Interviewer: Which surface does this nanobody cover on its target, a CBS domain-containing protein? Here are the two chains.

Target: MLVRNVMNKRVITCSKDLSLREASKVMVEMNIGSLLVVENEKPIGIITSTDILKAISNNLDLDKVKVEQIMSTPVITIDPSEDLEKAVEIMVKNNIKRLAVVEGEKIVGIITASDIIAIEPKLINQLAQLMTLKLPGYSGG

Starting nanobody: EVQLVESGGGLVQTGDSLRLSCAASGSLSRYSSRAWFRQAPGKQRELVARVFSNGKAVYADFAKVRFTISRDTAKQTVYLQMSSLRPEDTAVYYCAVMHHSEFYWGQGTQVTVSS

Co-folded model of the target and the binder:
């Protein structure tokens, strides 16, 4: 199965200078969970709704903190014609859960570990270290 | 899981310099960046500086000229060199490491700048 068959084709970009509050408004208005951060038309980072929730839980000032200050970086890319096993390999090698999908110089999608697991559950073993399952401690009980 | 310990804070005068250090209990190699944040009394946390794995740094506007973030990967240590300190720099300074959606925070070190 190819990356193009699983990727989210709806890619919304934003400036690195956008505040977290402004980024959250874009996510809500566009009904999307992530934004690709660009500078001079190049992908430089990814910001997600989970990142904004983490910022809130850590008491970050959403009006002063800018996307580039907390975005996930580097942005690693994959061609949409690659298979899902290659995407998993890249994610594991680089310890990241998202790839920008780029064909030529054009950004065409975003693929996540969650997207891959939802379609190909057999790849869960390879992704387990990225997903980091913390099992509860157990002593005699 | 990594534990972070900040040091180097204290009471200083306007115009002084301080160097904050953040030591990690384990390897930071899996984290994509390191950062300093600060929280003044009654305020929310704000970034001071972030340094990425490729060595690029970003700074808040108030910090661009006066502060420098750096790291020593061999020692698993992150530094914040602060110069020309002002009373408005009074805050608890927190070291953080970041990867993906995860923040890991230190306990913070108090910096107080008197007139």
């Amino acid at each position: 199965m190819l990356v193009r068959n699983v990727m989210n084709k709806r890619v919304i970009t934003c400036s690195k200078d956008l505040s977290l509050r402004e980024a959250s408004k874009v996510m809500v208005e566009m009904n999307i969970g992530s934004l690709l951060v660009v500078e001079n038309e190049k992908p430089i980072g990814i910001i997600t709704s989970t990142d904004i929730l983490k910022a809130i839980s850590n008491n970050l000032d959403l009006d002063k903190v800018k996307v580039e200050q907390i975005m996930s970086t580097p942005v690693i890319t994959i061609d949409p014609s690659e298979d899902l096993e290659k995407a998993v390999e890249i994610m594991v090698k680089n310890n990241i859960k998202r790839l920008a999908v780029v064909e030529g110089e054009k950004i065409v999608g975003i693929i996540t570990a969650s997207d891959i697991i939802a379609i190909e559950p057999k790849l869960i073993n390879q992704l387990a270290q990225l997903m980091t399952l913390k099992l509860p401690g157990y002593s005699g009980g | 899981e990594v534990q972070l310990v900040e040091s180097g804070g204290g009471l200083v005068q306007t115009g002084d310099s301080l160097r904050l250090s953040c030591a990690a209990s384990g390897s930071l190699s899996r984290y994509s960046s390191r950062a300093w944040f600060r929280q003044a009394p009654g305020k929310q946390r704000e970034l001071v500086a972030r340094v990425f794995s490729n060595g690029k740094a970003v700074y808040a506007d108030f910090a661009k000229v006066r502060f420098t973030i750096s790291r020593d990967t061999a020692k698993q240590t992150v530094y914040l060199q602060m110069s020309s300190l002002r009373p408005e720099d009074t805050a608890v300074y927190y070291c953080a490491v970041m990867h993906h959606s995860e923040f890991y925070w230190g306990q913070g070190t108090q910096v107080t700048v008197s007139s």

Designer: It covers two short helices and the neighbouring loops. The nanobody's framework lies against the target loop around L60, CDR2 follows target E68 to T73, and CDR3 reaches target D51, K54 and N95. Numbering is sequential along each chain, and swaps are always in the nanobody. Every structure and binding effect here comes from computation, with nothing measured.

Interviewer: With the starting nanobody as the running best, what does K56->R + S101->D do?

Designer: It is predicted to weaken binding greatly. In CDR2, K56 forms a salt bridge with target E39, which arginine could in principle keep. In CDR3, S101 hydrogen-bonds to target D51, so aspartate may bring two negative charges together. No reliable pose emerges to confirm that.

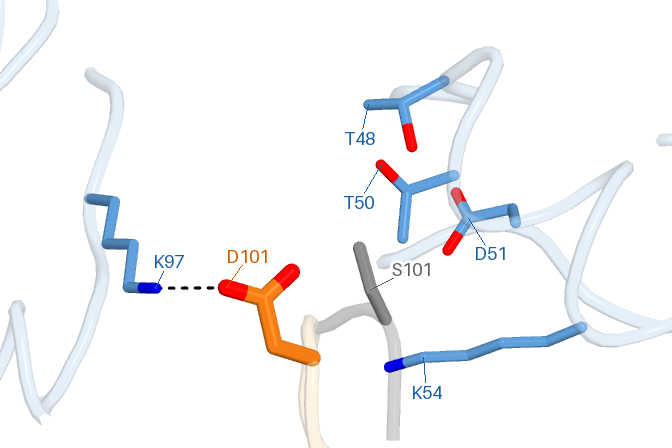
S101->D is shown near target D51 and K54, with the old side chain gray, the new one orange and target residues blue. Throughout, dashed lines are the polar contacts of just the one model drawn; the discussion ignores those that don't recur across predictions.

Interviewer: And S32->M + R50->K?

Designer: Predicted binding is much weaker, and the nanobody's placement becomes uncertain. S32 in CDR1 hydrogen-bonds to the backbone of target T73, which methionine's side chain cannot do. R50 in CDR2 bonds to the backbone of target E68, Q69 and M71. Lysine keeps the charge but probably cannot span the same partners.

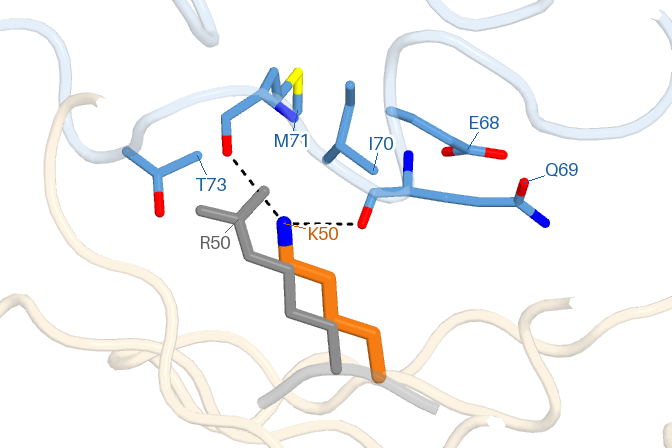
R50->K is shown beside target E68, Q69, I70 and M71.

Interviewer: What about V58->H + H100->Y?

Designer: That pair is predicted to be very damaging. V58 in CDR2 rests against target E68, while H100 in CDR3 only grazes target D51, S72 and K97. Both replacements are larger and may crowd the interface, though the model is too uncertain to tell.

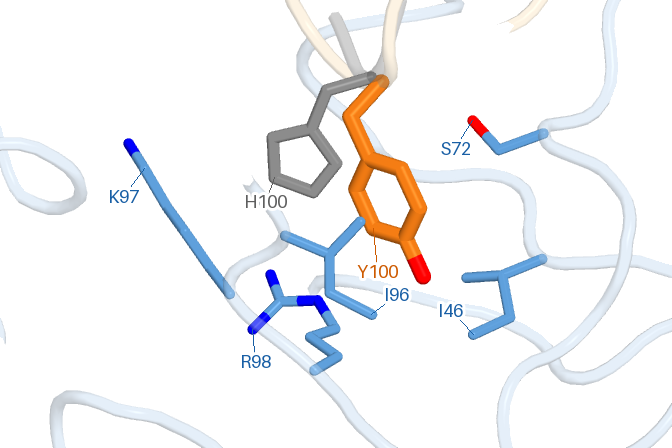
H100->Y is shown near target S72, I96 and K97.

Interviewer: How does Y59->T + F103->E fare?

Designer: It is predicted to destabilize the complex severely, leaving no dependable pose. Y59 in CDR2 merely brushes target Q69, but F103 in CDR3 lies against target I70. Putting a charge against that hydrophobic side chain is the likelier cost.

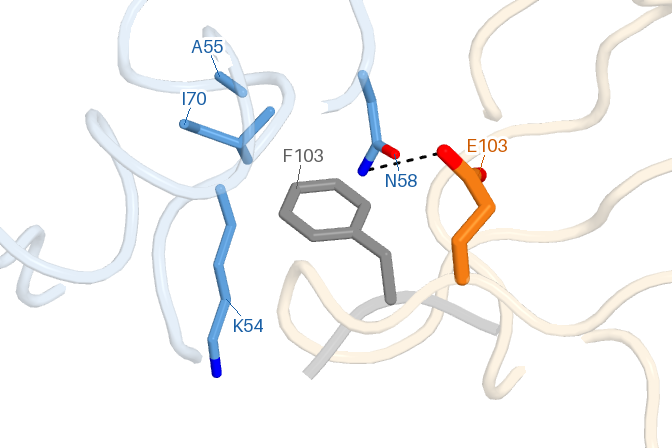
F103->E is shown near target K54, N58 and I70.

Interviewer: And F52->N + S101->D?

Designer: Predicted binding is far weaker, with the arrangement unresolved. Asparagine removes the CDR2 ring that sits against target T73, and aspartate again replaces the serine facing target D51. Charge repulsion would fit both designs containing D101, but neither isolates it.

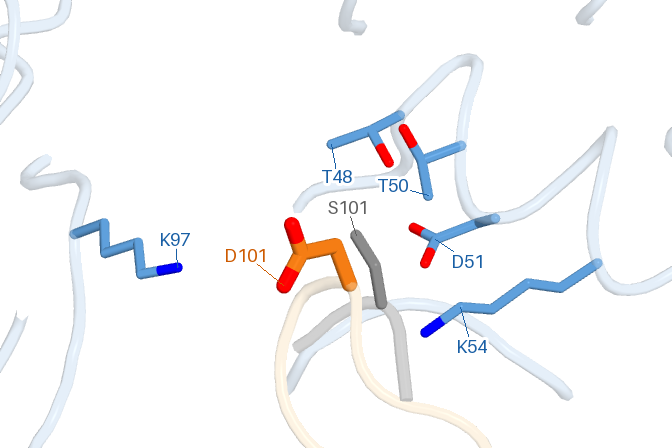
S101->D is shown among target T50, D51 and K54.

Interviewer: What happens with S32->Y + F52->Y + Y59->W + M98->Y?

Designer: The set is predicted to weaken binding sharply. S32 and F52 both meet target T73, while Y59 and CDR3's M98 skim target Q69. Every side chain grows, so crowding is plausible, but there is no trustworthy pose in which to locate a clash.

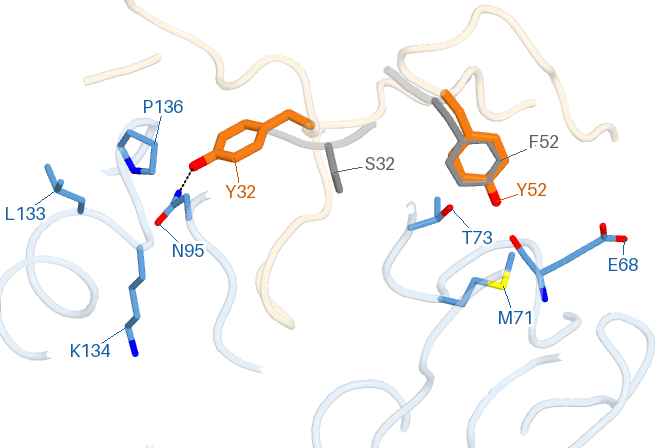
F52->Y and S32->Y are shown with target M71, T73 and N95.

Interviewer: What about V58->K + H99->F + H100->W + E102->D?

Designer: They are predicted to be highly damaging, and no pose is convincing. In CDR3, phenylalanine cannot make H99's hydrogen bond to the backbone of target N95, tryptophan adds bulk, and aspartate shortens the acid paired with target K54. Lysine at 58 might seem suited to target E68, but its own effect is hidden among the four.

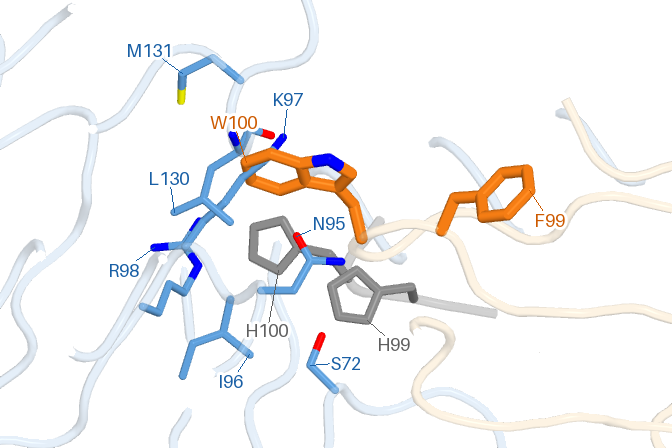
H100->W and H99->F are shown near target N95, I96 and K97, with the variant laid onto the earlier design's pose.

Interviewer: And R50->N + S53->P + V58->Y + Y59->L?

Designer: Predicted binding is much weaker, without a settled placement. Asparagine is probably too short to replace R50's bonds to the target backbone. S53 has no steady contact, though proline could reshape CDR2, and the side chains next to target E68 and Q69 change too. The starting nanobody remains the running best.

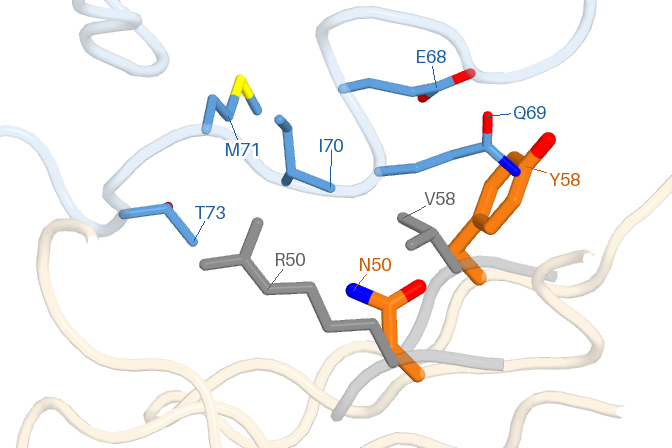
R50->N and V58->Y are shown along target E68 to M71.

Interviewer: What does S29->F + F52->L + M98->I + E102->D do?

Designer: It is predicted to strengthen binding, and all four swaps carry forward as the running best. In CDR1, S29 has no steady contact, whereas F29 lies against target N95, and the unchanged Y31 now settles onto target P74, I76 and N94. Elsewhere the contacts persist: L52 meets target T73, I98 still skims target Q69, and D102 keeps the salt bridge with target K54. The added CDR1 packing is a plausible cause, although no swap is isolated.

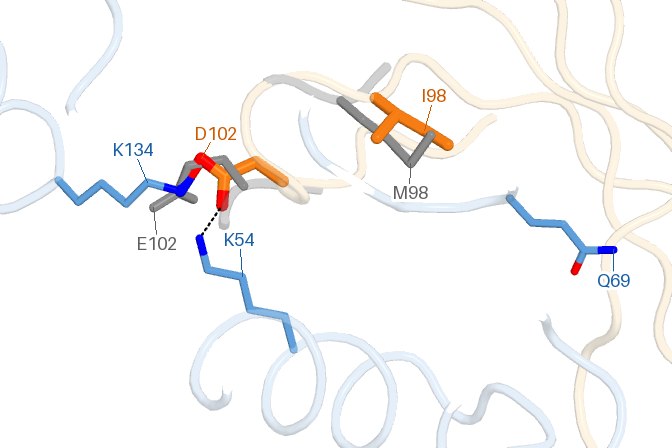
E102->D and M98->I are shown with target K54, Q69 and K134.

Interviewer: From there, how does F29->W + L52->A fare?

Designer: It is predicted to destabilize the complex greatly, and the pose becomes unreliable. Tryptophan may fit poorly where F29 meets target N95, while alanine removes most of the side chain covering target T73. Either could be responsible.

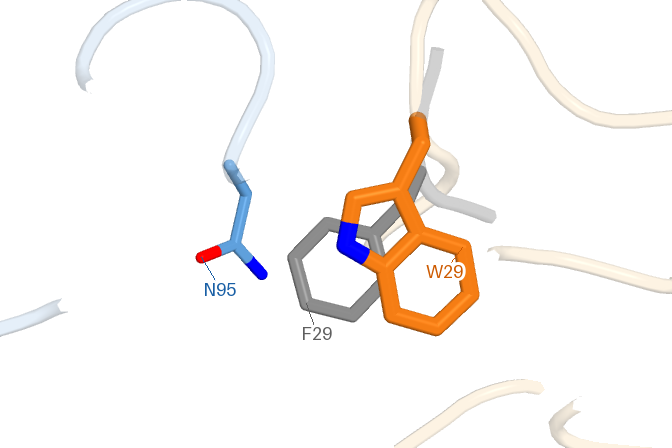
F29->W is shown beside target N95.

Interviewer: And F29->L + Y31->W?

Designer: Predicted binding is weaker than for the running best. W31 keeps the packing on target P74, I76 and N94 and adds a hydrogen bond to N94, which the nanobody's R30 now also leans on. But L29 only grazes target N95 and L133. Losing F29's broad ring may outweigh those gains, so an extra hydrogen bond is no guarantee of improvement.

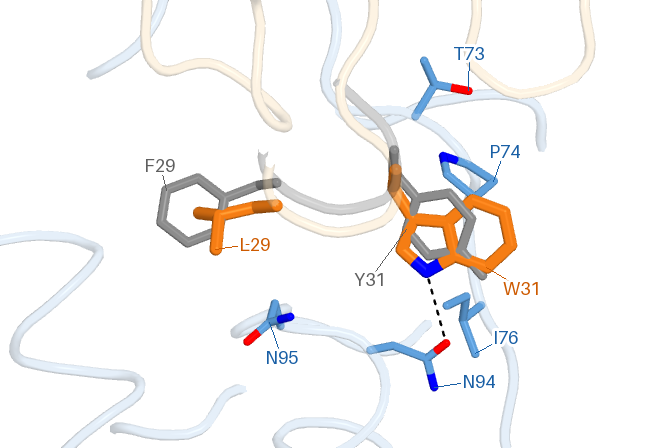
Y31->W and F29->L are shown with target P74, I76, N94 and N95.

Interviewer: What about R30->N + L52->V?

Designer: That is predicted to be severely damaging. R30 in CDR1 has only glancing contact with target K93 and N94, and valine may be too short to cover target T73 as leucine does. With no credible pose, the contacts explain little of so large a drop.

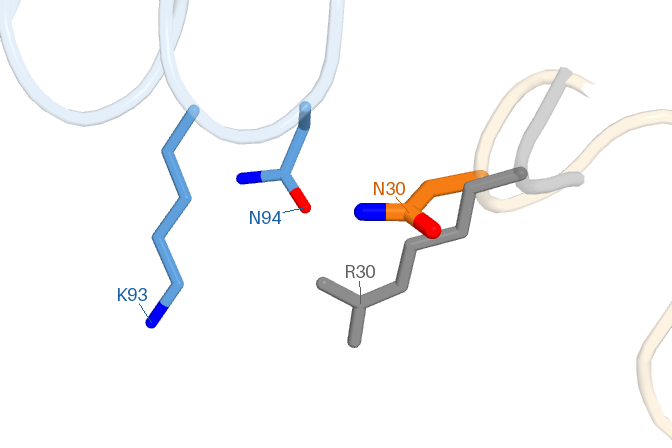
R30->N is shown beside target K93 and N94.

Interviewer: And Y31->F + R50->I?

Designer: Predicted binding is far weaker, and the docking is unclear. Phenylalanine keeps the ring that lies on target P74 and I76, losing only a hydroxyl. Isoleucine gives up all of R50's side-chain hydrogen bonds to the target backbone, making it the stronger suspect.

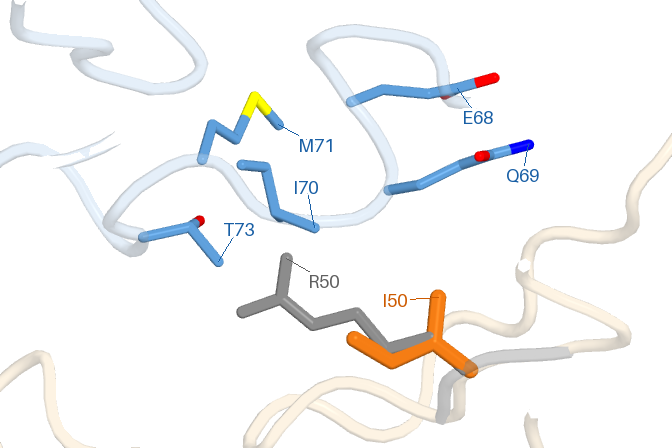
R50->I is shown near target E68, Q69 and M71, with the variant laid onto the earlier design's pose.

Interviewer: What happens with F29->P + Y31->L + R50->K + D102->W?

Designer: They are predicted to weaken binding drastically, with no well-defined complex. CDR1 loses the rings that meet target N95 and P74, lysine again replaces the arginine bonded to the target backbone, and tryptophan cannot form a salt bridge with target K54. Several anchors change at once.

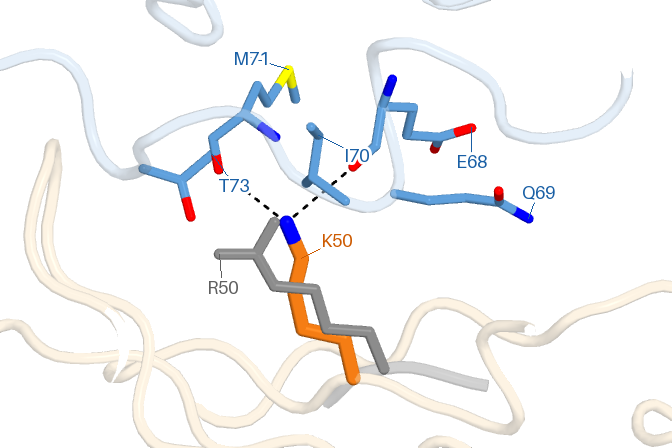
R50->K is shown with target Q69, I70 and M71.

Interviewer: How about Y31->V + R50->D + V58->Y + I98->Y?

Designer: The combination is predicted to be very damaging, and its pose is doubtful. Aspartate at 50 offers a negative charge to target backbone carbonyls that need hydrogen-bond donors. Valine shrinks the side chain on target P74 and I76, while the tyrosines add bulk near target E68 and Q69. Any of these may contribute.

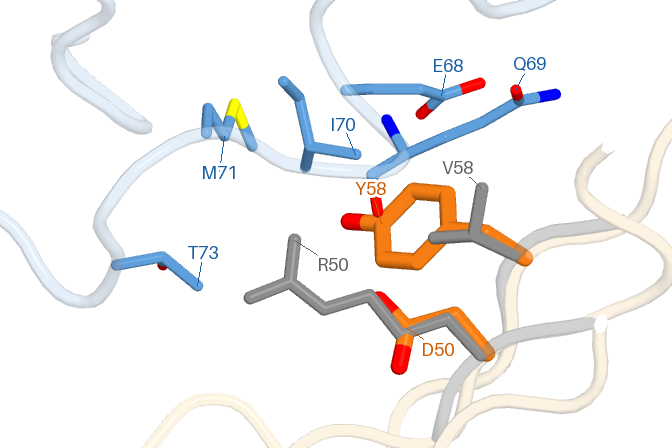
R50->D and V58->Y are shown near target E68 and Q69, with the variant laid onto the earlier design's pose.

Interviewer: And L52->D + D102->N?

Designer: Predicted binding is much weaker, again without a firm placement. Aspartate puts a charge where leucine rests on target T73, and asparagine removes the charge paired with target K54. Both keep roughly the same size, which suggests that chemistry matters here as well as shape.

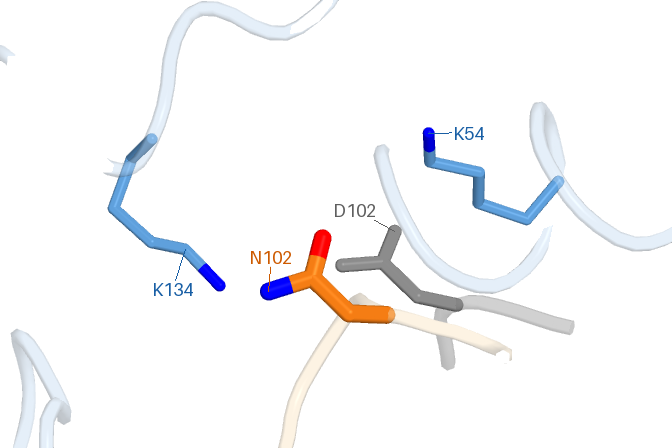
D102->N is shown with target K54 and K134.

Interviewer: What does V58->I + H100->V do?

Designer: It is predicted to strengthen binding greatly and becomes the running best. I58 keeps the contact with target E68 using a slightly larger side chain. H100 in the preceding running best rests on target I96, whereas V100 rests on target K97. CDR1 also gains contacts, with L28 meeting target L135 and F29 meeting target K134 and L135. A compact residue at 100 may let the loops seat more closely, but the two swaps cannot be separated.

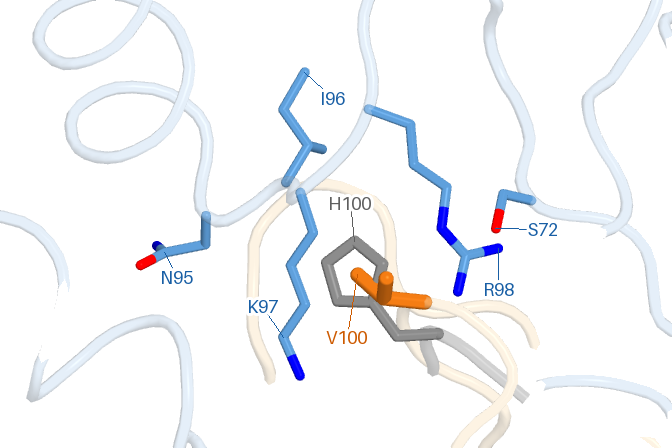
H100->V is shown among target S72, I96 and K97.

Interviewer: Which design is best overall?

Designer: That one, carrying S29->F + F52->L + V58->I + M98->I + H100->V + E102->D. Its predicted binding is far stronger than the starting nanobody's, and its interface is modelled with confidence.

Final nanobody: EVQLVESGGGLVQTGDSLRLSCAASGSLFRYSSRAWFRQAPGKQRELVARVLSNGKAIYADFAKVRFTISRDTAKQTVYLQMSSLRPEDTAVYYCAVIHVSDFYWGQGTQVTVSS

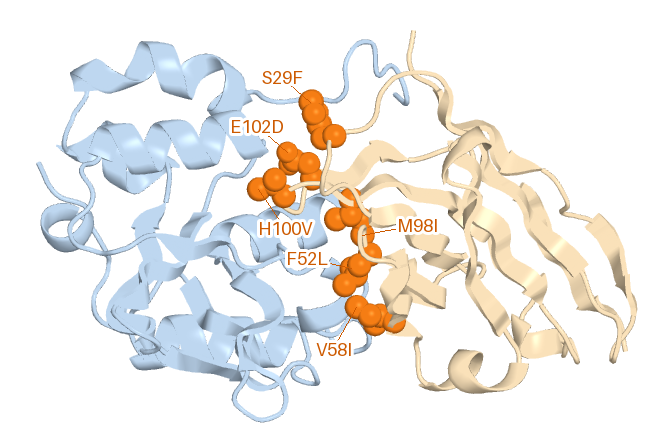
The whole final complex is shown with the target pale blue, the nanobody pale orange and the side chains that differ from the start as orange spheres.

Interviewer: So what does this target want from a binder?

Designer: The predictions favor a polar core with well-fitted packing around it. They favor arginine at 50 for the target backbone at E68, Q69 and M71, serine at 101 for target D51 and S72, and an acid at 102 for target K54. K56 pairs with target E39, and H99 bonds to the backbone of target N95.

For packing, they favor rings at 29, 31 and 103, facing target N95, P74 and I70 respectively. Leucine or phenylalanine suits 52, against target T73, and compact branched side chains suit 58 and 100. The framework's F37, Q44, R45 and W105 hold the target loop around L60, though no swap probes them. In the final model, the nanobody's L28, F29, V97 and Y104 also gather around target L135.

The predictions disfavor designs that replace R50, put an acid at 52, 101 or 103, remove the charge at 102, or place large rings at 58 or 100. Every swap comes with others, so these preferences are inferred from combinations.